User: A tyrosine on one helix of phosphopantetheine adenylyltransferase marks the site this nanobody is modelled against. Both chains are numbered sequentially, without antibody numbering.

Target: MKHLAIYPGSFDPLTKGHLDILQRSLGLFDKVIIAIAVNSNKSTLFSIEERLGFIREVTKGMKGLEIDTFQGLTVDYCNKVGANSIIRGLRAVTDFDYEYAISLMNKKLAPNVETVFLMSSGEYSFISSTIVKEVARHGRDVSNQVPEIVSKALLKKLSQ

Starting nanobody: QVQLQESGGGLVQAGGSLRLSCAASGSGFFIMDNGWYRQAPGKQRELVAHSISGVIINYADSVKGRFTISRDNAKNTVYLQMNSLKPEDTAVYYCNALILYDSGDDYDYWGQGTQVTVSS

Predicted starting complex, target first:
């Protein structure tokens, strides 16, 4: 039996918190697809190609990993690729209320797909993409919170 | 699509108080993180207060002990209580929120700003 999980997100940008969840999930599933959810009606800092590039670079050498993009509902994507699980990271107990509501809707729409929550490690549990972007906008180093390739890209895009 | 609208700004005497509100309109979303920033004329936008998941709260040193960030999830509204206001608090105040949609993806949104003027 193959256990395939989807790790969905905007990843705008990829953070060390995302990477932590991804690495831990590879120990639980036969394969994980890290999948960028694409919504053309919503503005992002980085293009799809830029985000794919970050993920490819940071995940070089990782086994059991695929990288993809999708539009629409995550559960429809799960059914399309034969995934039985959605991975979500939780930073705090207060995030669970929101994530639980989403998981209930997903279960109603696709009863064969389970949502699996992984608690963020304490080191990365409170990374904020908004703060990362604002610190980078002021020309300050953010490599404690994002991979080096992402830190450089943020500074180049925001600090001029 | 979510829109953020600040309110509660205005003119106040030094030592006075204001409460800023930021209402998020729309449906099918949750506020994950939120913050308040300000920009005085000729200066860069600066962080005032930030809340991660409603648990980790950070304040700029210049406002610690005087300002309090909070939120009411039932109303999709975030607040900044500003006490003991000083003329140097005069700025346009912007709210920001990281919004989680039912689809499981998140996006940053910014409000249009509200003017706070503190007279001596």
């Amino acid at each position: 039996m193959k256990h395939l999980a989807i790790y969905p997100g905007s990843f705008d940008p990829l953070t060390k918190g995302h990477l932590d969840i991804l690495q831990r999930s590879l120990g639980l599933f036969d394969k994980v697809i890290i999948a960028i959810a694409v919504n053309s009606n919503k503005s992002t800092l980085f293009s799809i190609e830029e985000r794919l590039g970050f993920i490819r670079e940071v995940t070089k050498g990782m086994k059991g990993l695929e990288i993809d993009t999708f539009q629409g509902l995550t559960v429809d994507y799960c059914n399309k690729v034969g995934a039985n699980s959605i991975i979500r990271g939780l930073r705090a107990v207060t995030d669970f209320d929101y994530e639980y509501a989403i998981s209930l809707m997903n279960k109603k729409l696709a009863p064969n797909v389970e949502t699996v929550f992984l608690m963020s490690s304490g080191e990365y549990s409170f990374i904020s993409s908004t703060i990362v972007k604002e610190v980078a906008r002021h020309g300050r180093d953010v490599s404690n919170q994002v991979p080096e390739i992402v830190s450089k890209a943020l500074l180049k895009k925001l600090s001029q | 699509q979510v829109q953020l609208q600040e309110s509660g700004g205005g003119l106040v005497q030094a030592g006075g108080s204001l409460r800023l509100s930021c209402a998020a309109s729309g449906s099918g979303f949750f506020i994950m993180d939120n913050g308040w920033y300000r920009q005085a004329p000729g200066k860069q936008r600066e962080l005032v207060a930030h809340s991660i998941s409603g648990v980790i709260i950070n304040y700029a040193d210049s406002v610690k002990g005087r300002f309090t960030i909070s939120r009411d999830n039932a109303k999709n509204t975030v607040y900044l209580q500003m006490n003991s206001l000083k003329p140097e608090d005069t700025a346009v105040y912007y709210c920001n929120a990281l919004i989680l949609y039912d689809s499981g993806d998140d996006y940053d949104y910014w409000g249009q700003g509200t003017q706070v003027t503190v007279s001596s």

How do they fit together?

Expert: The binder's CDR1 rests on that residue, target Tyr98, and nearby Ile102. CDR2 covers target Phe126, while CDR3 reaches the loops bearing Ser10 and Lys42. All structures and binding changes here are predictions, not measurements. Each mutant is compared with the reference, the best design so far.

User: Will phenylalanine 30 to tyrosine, isoleucine 31 to arginine, aspartate 106 to glutamate and tyrosine 109 to phenylalanine let the binder engage more strongly?

Expert: No, far less strongly, by prediction. Originally, binder Phe30 lies against target Tyr98 and Ile102, and binder Asp106 makes a backbone hydrogen bond with target Ser10. The mutant has no reliable pose, so no single replacement can be blamed.

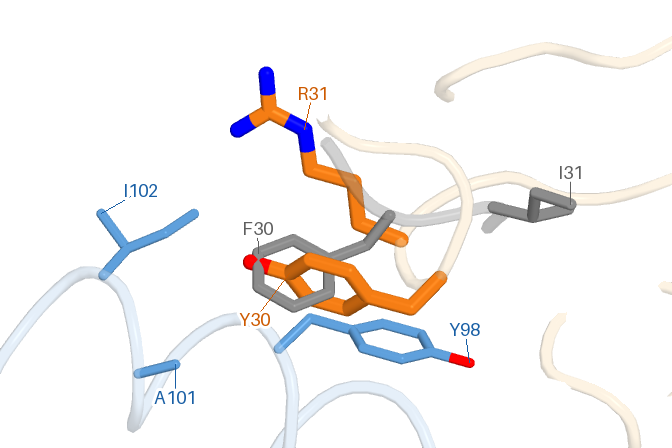
Isoleucine 31 to arginine and phenylalanine 30 to tyrosine, overlaid on the earlier pose near target Tyr98 and Ile102, with old side chains gray, new ones orange and target residues blue. These views use one predicted model apiece and draw its polar contacts as dashes; a bond that most other predictions lack is treated as absent in the text.

User: Is leucine 98 to glutamine, in CDR3, likely to hurt the interaction?

Expert: Yes, it is predicted to hurt. Both side chains only graze target Ser129, and binder Asn96 even gains contact with target Thr130, so the contacts leave the loss unexplained.

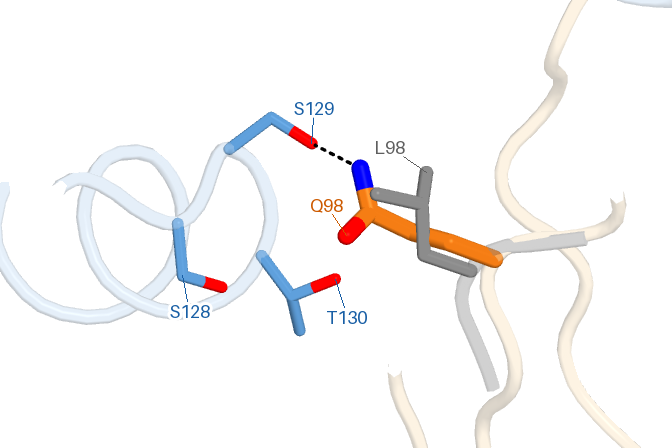
Leucine 98 to glutamine, near target Ser128, Ser129 and Thr130.

User: Does the mutant with only phenylalanine 30 to tyrosine bind less well than the reference?

Expert: No, it is predicted to bind better, and becomes the reference. The ring still meets target Tyr98 and Ile102, and its hydroxyl may suit a partly exposed patch. Elsewhere, binder Arg45 gains a backbone hydrogen bond with target Arg137 while binder His50 loses its bond to target Ser128, so the cause is uncertain.

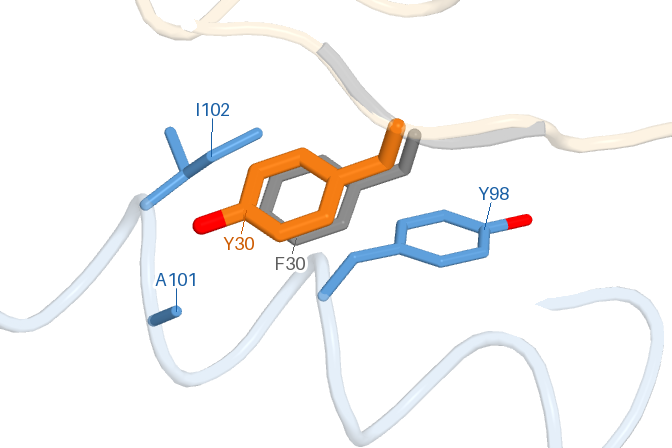
Phenylalanine 30 to tyrosine, beside target Tyr98, Ala101 and Ile102.

User: Isoleucine 52 to valine, tyrosine 101 to isoleucine, aspartate 106 to glycine and tyrosine 107 to serine would together impair recognition. True?

Expert: Not true; predicted recognition stays about steady, and the reference stands. The smaller residues at binder positions 52, 106 and 107 give up, respectively, contact with target Ser128, the bond to Ser10 and contact with Thr44. New backbone hydrogen bonds, including binder Ile101 to target Tyr98, may compensate.

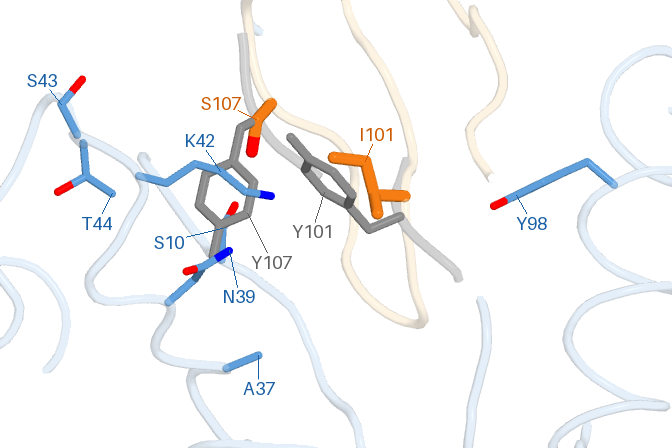
Tyrosine 107 to serine and tyrosine 101 to isoleucine, with target Lys42, Thr44 and Tyr98.

User: Would you expect tyrosine 30 to phenylalanine, isoleucine 56 to lysine, isoleucine 99 to valine and aspartate 105 to threonine to loosen the hold?

Expert: No, the modelled hold is essentially unchanged. Binder Phe30 keeps the same partners, Lys56 still lies on target Phe126, probably through its hydrocarbon stem, and binder Thr105 still meets target Ala37. Binder position 99 has no steady contact either way. The reference keeps Tyr30, though its advantage does not show in this combination.

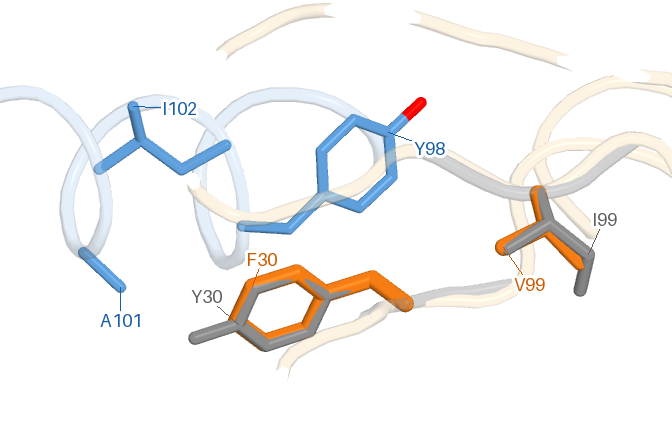
Tyrosine 30 to phenylalanine and isoleucine 99 to valine, with target Tyr98 and Ile102.

User: What are tyrosine 101 to leucine, aspartate 102 to histidine, glycine 104 to arginine and aspartate 105 to threonine likely to do?

Expert: Likely diminish binding sharply, with no dependable pose predicted. In the reference, binder Gly104 makes a backbone hydrogen bond with target Arg88. An arginine there could bring crowding and charge repulsion, but its effect is not isolated.

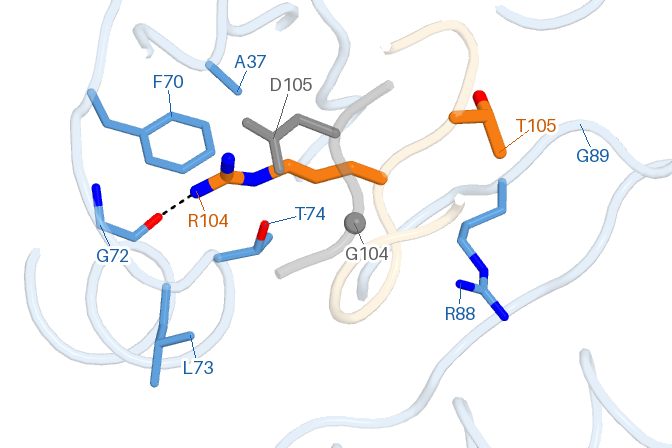
Glycine 104 to arginine and aspartate 105 to threonine, near target Ala37, Thr74 and Arg88.

User: Will asparagine 96 to serine, tyrosine 101 to phenylalanine, tyrosine 107 to tryptophan and aspartate 108 to threonine strengthen engagement?

Expert: No, predicted engagement is much weaker. Binder Phe101 reaches target Lys42, and the larger Trp107 adds target Ser43. However, binder Thr108 keeps the hydrogen bond to target Thr130 while losing the salt bridge to Lys133, and binder Trp110 leaves target Glu134. The missing charge pair is a plausible cause.

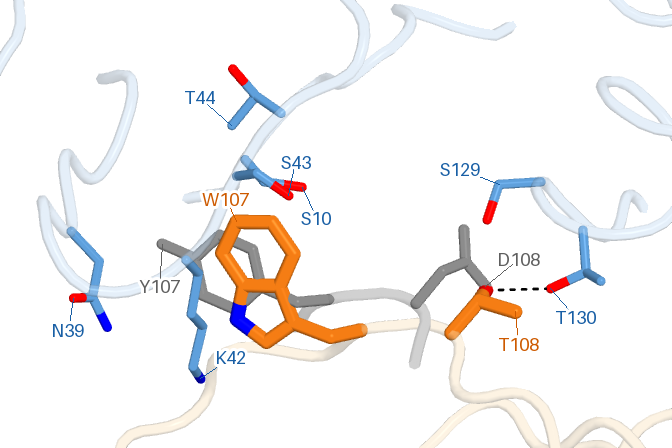
Tyrosine 107 to tryptophan and aspartate 108 to threonine, with target Lys42, Ser43 and Thr130.

User: Are methionine 32 to lysine, asparagine 58 to isoleucine, leucine 98 to aspartate and tyrosine 101 to phenylalanine likely to hurt?

Expert: No, they should actually help, according to the prediction, and all enter the reference. Binder Phe101 trades a light touch on target Ile102 for packing against Lys42, and binder Ile58 brushes target Ile131. Binder Lys32 stays on target Tyr98 despite the like charge of Arg91 nearby, while binder Asp98 has no steady partner. The credit belongs to the set.

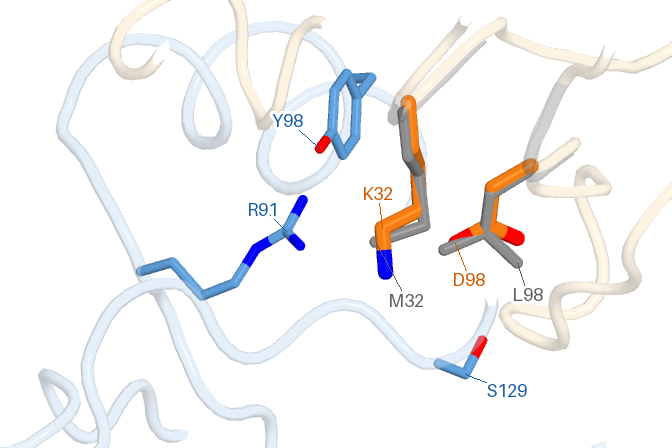
Methionine 32 to lysine and leucine 98 to aspartate, with target Arg91, Tyr98 and Ser129.

User: Does the mutant with serine 53 to histidine, isoleucine 58 to tyrosine, aspartate 102 to asparagine and tyrosine 107 to leucine bind less well?

Expert: Yes, far less well in the prediction. Binder Ser53 hydrogen-bonds to target Arg91 and Asp95, whereas histidine merely presses against them, suggesting that this polar spot suits a small hydroxyl. Binder Leu107 also loses target Thr44, and binder Asp108 its bond to target Thr130, so the damage may be shared.

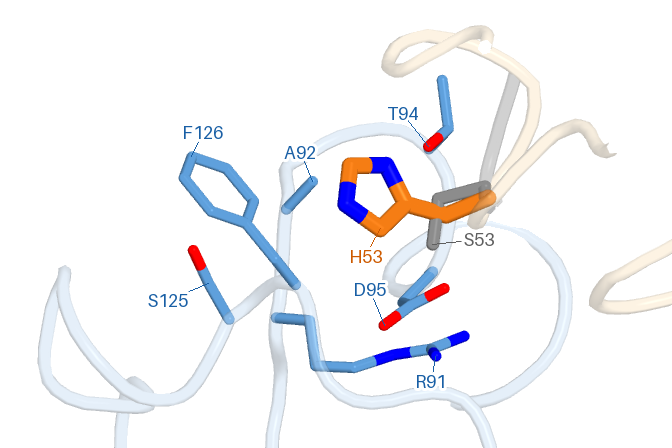
Serine 53 to histidine, near target Arg91, Thr94 and Asp95.

User: Lysine 32 to valine, aspartate 33 to tryptophan, phenylalanine 101 to tryptophan and aspartate 102 to leucine would impair recognition. True?

Expert: True, predicted recognition is badly impaired. Binder Trp33 forfeits the salt bridge with target Arg91, and binder Trp101 leaves target Lys42. Those losses may outweigh the gains of binder Leu102, which adds packing on target Leu73 and backbone bonding with Thr74.

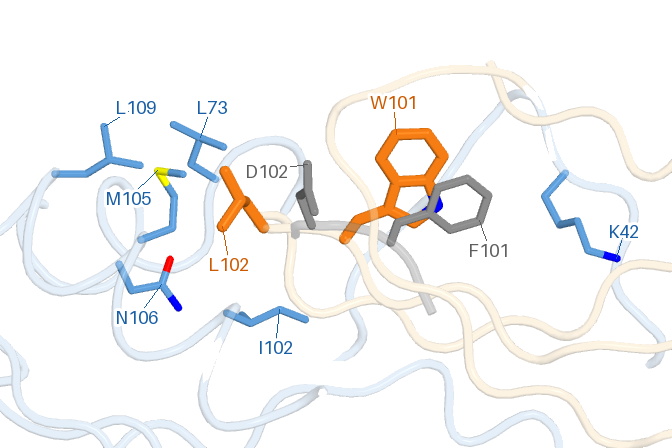
Aspartate 102 to leucine and phenylalanine 101 to tryptophan, with target Lys42, Leu73 and Met105.

User: Would you expect glycine 54 to alanine to loosen the hold?

Expert: No, the predicted hold is about the same. Neither residue steadily touches the target, so this CDR2 position seems to tolerate a methyl group without profiting. The reference keeps glycine.

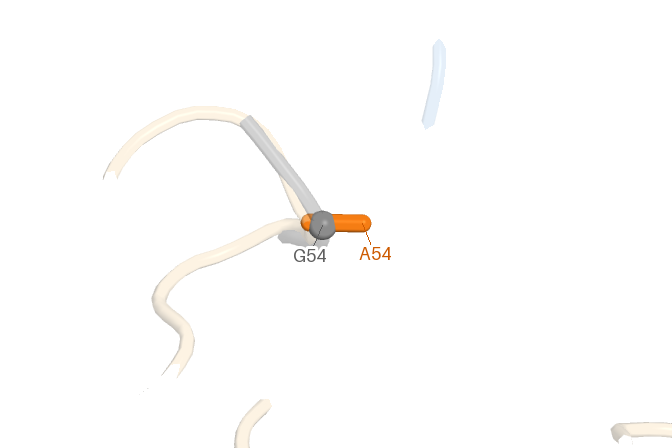
Glycine 54 to alanine, with no target residue close enough to draw.

User: What are aspartate 33 to threonine, asparagine 96 to lysine, leucine 100 to isoleucine and phenylalanine 101 to tyrosine likely to do?

Expert: Likely diminish binding greatly; the prediction settles on no trustworthy pose. Binder Asp33 is again removed from target Arg91, which hints that the pair matters. But binder Asn96, on target Thr130, and binder Leu100, on target Tyr98 and Ile102, change too.

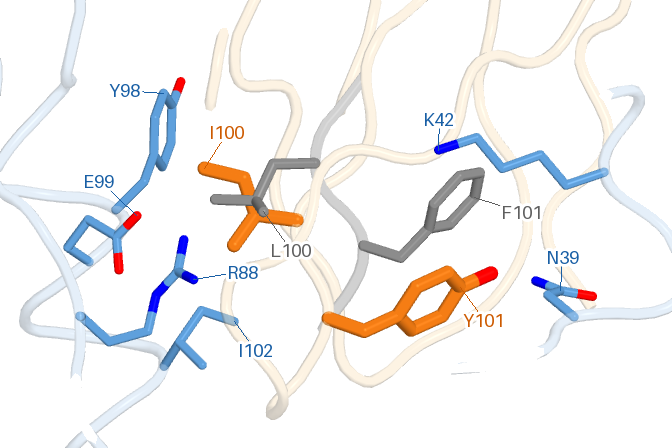
Leucine 100 to isoleucine and phenylalanine 101 to tyrosine, with target Lys42, Tyr98 and Ile102.

User: Will aspartate 102 to leucine, glycine 104 to alanine, aspartate 105 to serine and tyrosine 107 to aspartate strengthen engagement?

Expert: Yes, predicted engagement is stronger, and this mutant becomes the reference. Where aspartate packs only on target Met105, binder Leu102 spans a hydrophobic patch of Leu73, Ile102 and Met105. Binder Ala104 trades the target Arg88 bond for contact with Pro8, and binder Ser105 settles on target Ala37. Binder Asp107 hydrogen-bonds to target Ser10 and Asn39, despite the nearby Asp12. The CDR3 chemistry seems better matched, though no replacement is isolated.

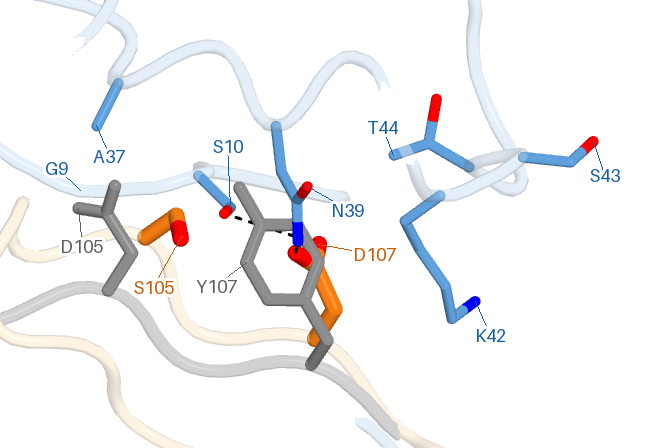
Tyrosine 107 to aspartate and aspartate 105 to serine, near target Ser10, Ala37, Asn39 and Lys42.

User: Are histidine 50 to asparagine, isoleucine 52 to glutamine, leucine 102 to valine and aspartate 107 to threonine likely to hurt?

Expert: Yes, the prediction is that they hurt. The shorter binder Val102 retains only target Met105, and binder Thr107 loses the bonds to target Ser10 and Asn39. In CDR2, Asn50 loses target Thr130 and Gln52 loses target Ile131. These losses probably add up.

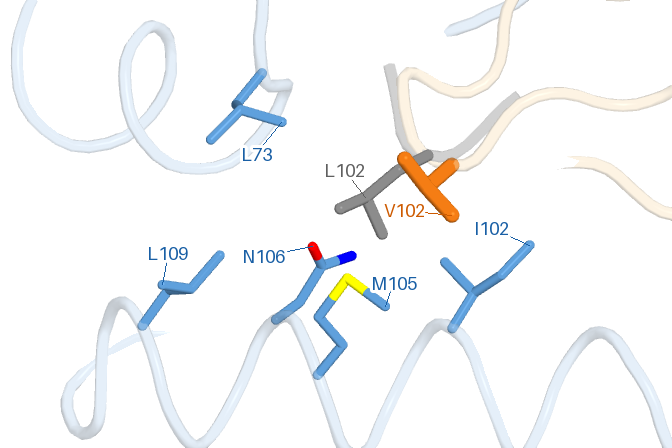
Leucine 102 to valine, beside target Leu73, Ile102 and Met105.

User: Does the mutant with isoleucine 52 to tyrosine, isoleucine 56 to arginine, leucine 102 to histidine and aspartate 107 to glutamate bind less well?

Expert: No, about as well by prediction, so the reference stays. Binder Tyr52 and Arg56 still cover target Phe126, and binder His102 keeps target Ile102 and Met105. Binder Glu107 exchanges hydrogen bonds for packing on target Ser10, Asp12 and Thr44, suggesting that those bonds are replaceable.

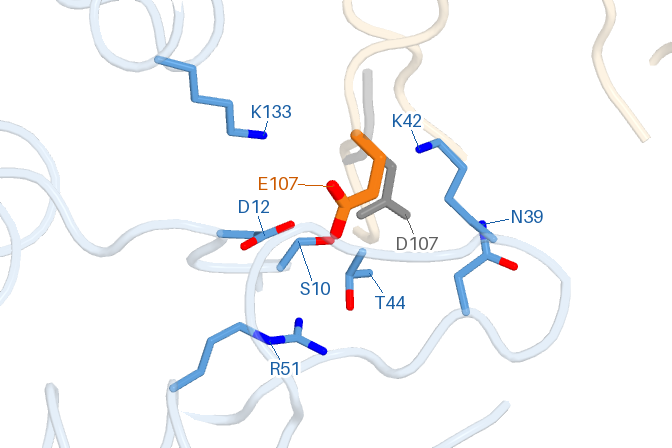
Aspartate 107 to glutamate, near target Ser10, Asp12, Lys42 and Thr44.

User: Tyrosine 109 to glutamine would impair recognition. True?

Expert: True, recognition is predicted to suffer. Binder Tyr109 hydrogen-bonds to target Asn39 and lies against Lys42, while glutamine holds neither. Binder Asp107 and Asp108 also lose bonds to target Ser10 and Lys42, respectively, so the ring may brace this stretch of CDR3.

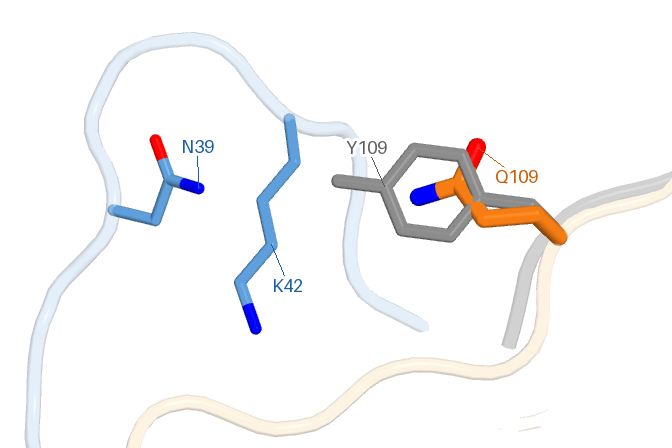
Tyrosine 109 to glutamine, with target Asn39 and Lys42.

User: Would you expect leucine 100 to histidine to loosen the hold?

Expert: Yes, the modelled hold loosens. Histidine keeps the contacts with target Tyr98 and Ile102 and even adds a hydrogen bond to Arg88. That bond may not repay the cost of burying a polar ring against a hydrophobic surface.

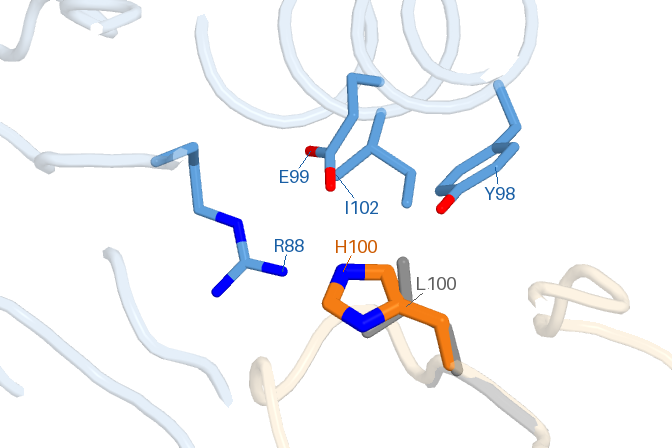
Leucine 100 to histidine, among target Arg88, Tyr98, Glu99 and Ile102.

User: Which design is best overall?

Expert: The current reference, predicted to bind far better than the start, with a confidently modelled interface. It carries Tyr30, Lys32, Ile58, Asp98, Phe101, Leu102, Ala104, Ser105 and Asp107.

Final nanobody: QVQLQESGGGLVQAGGSLRLSCAASGSGFYIKDNGWYRQAPGKQRELVAHSISGVIIIYADSVKGRFTISRDNAKNTVYLQMNSLKPEDTAVYYCNADILFLSASDDDYWGQGTQVTVSS

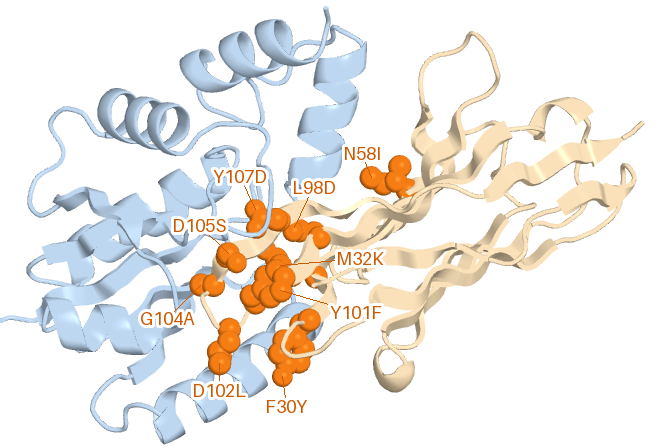
The final complex, with the target pale blue, the binder pale orange and side chains that differ from the start as orange spheres.

User: What does this target want from a binder?

Expert: The predictions favor tyrosine at binder position 30 and leucine at 100, both against target Tyr98 and Ile102, and tyrosine at 109 against target Asn39 and Lys42. Single replacements support these choices.

Combined replacements suggest the rest. The predictions favor acids at binder positions 33 and 108, facing target Arg91 and Lys133, and serine at 53 beside target Asp95. Binder position 102 suits a side chain that reaches across the hydrophobic patch at target Met105, position 104 a small residue, and 107 an acid near target Ser10 and Lys42. Binder positions 52 and 56 tolerate variety while covering target Phe126.

They disfavor removing those salt bridges, adding bulk at binder positions 53 or 104, and placing glutamine at 98 or 109 or histidine at 100, where even an extra hydrogen bond comes with weaker predicted binding.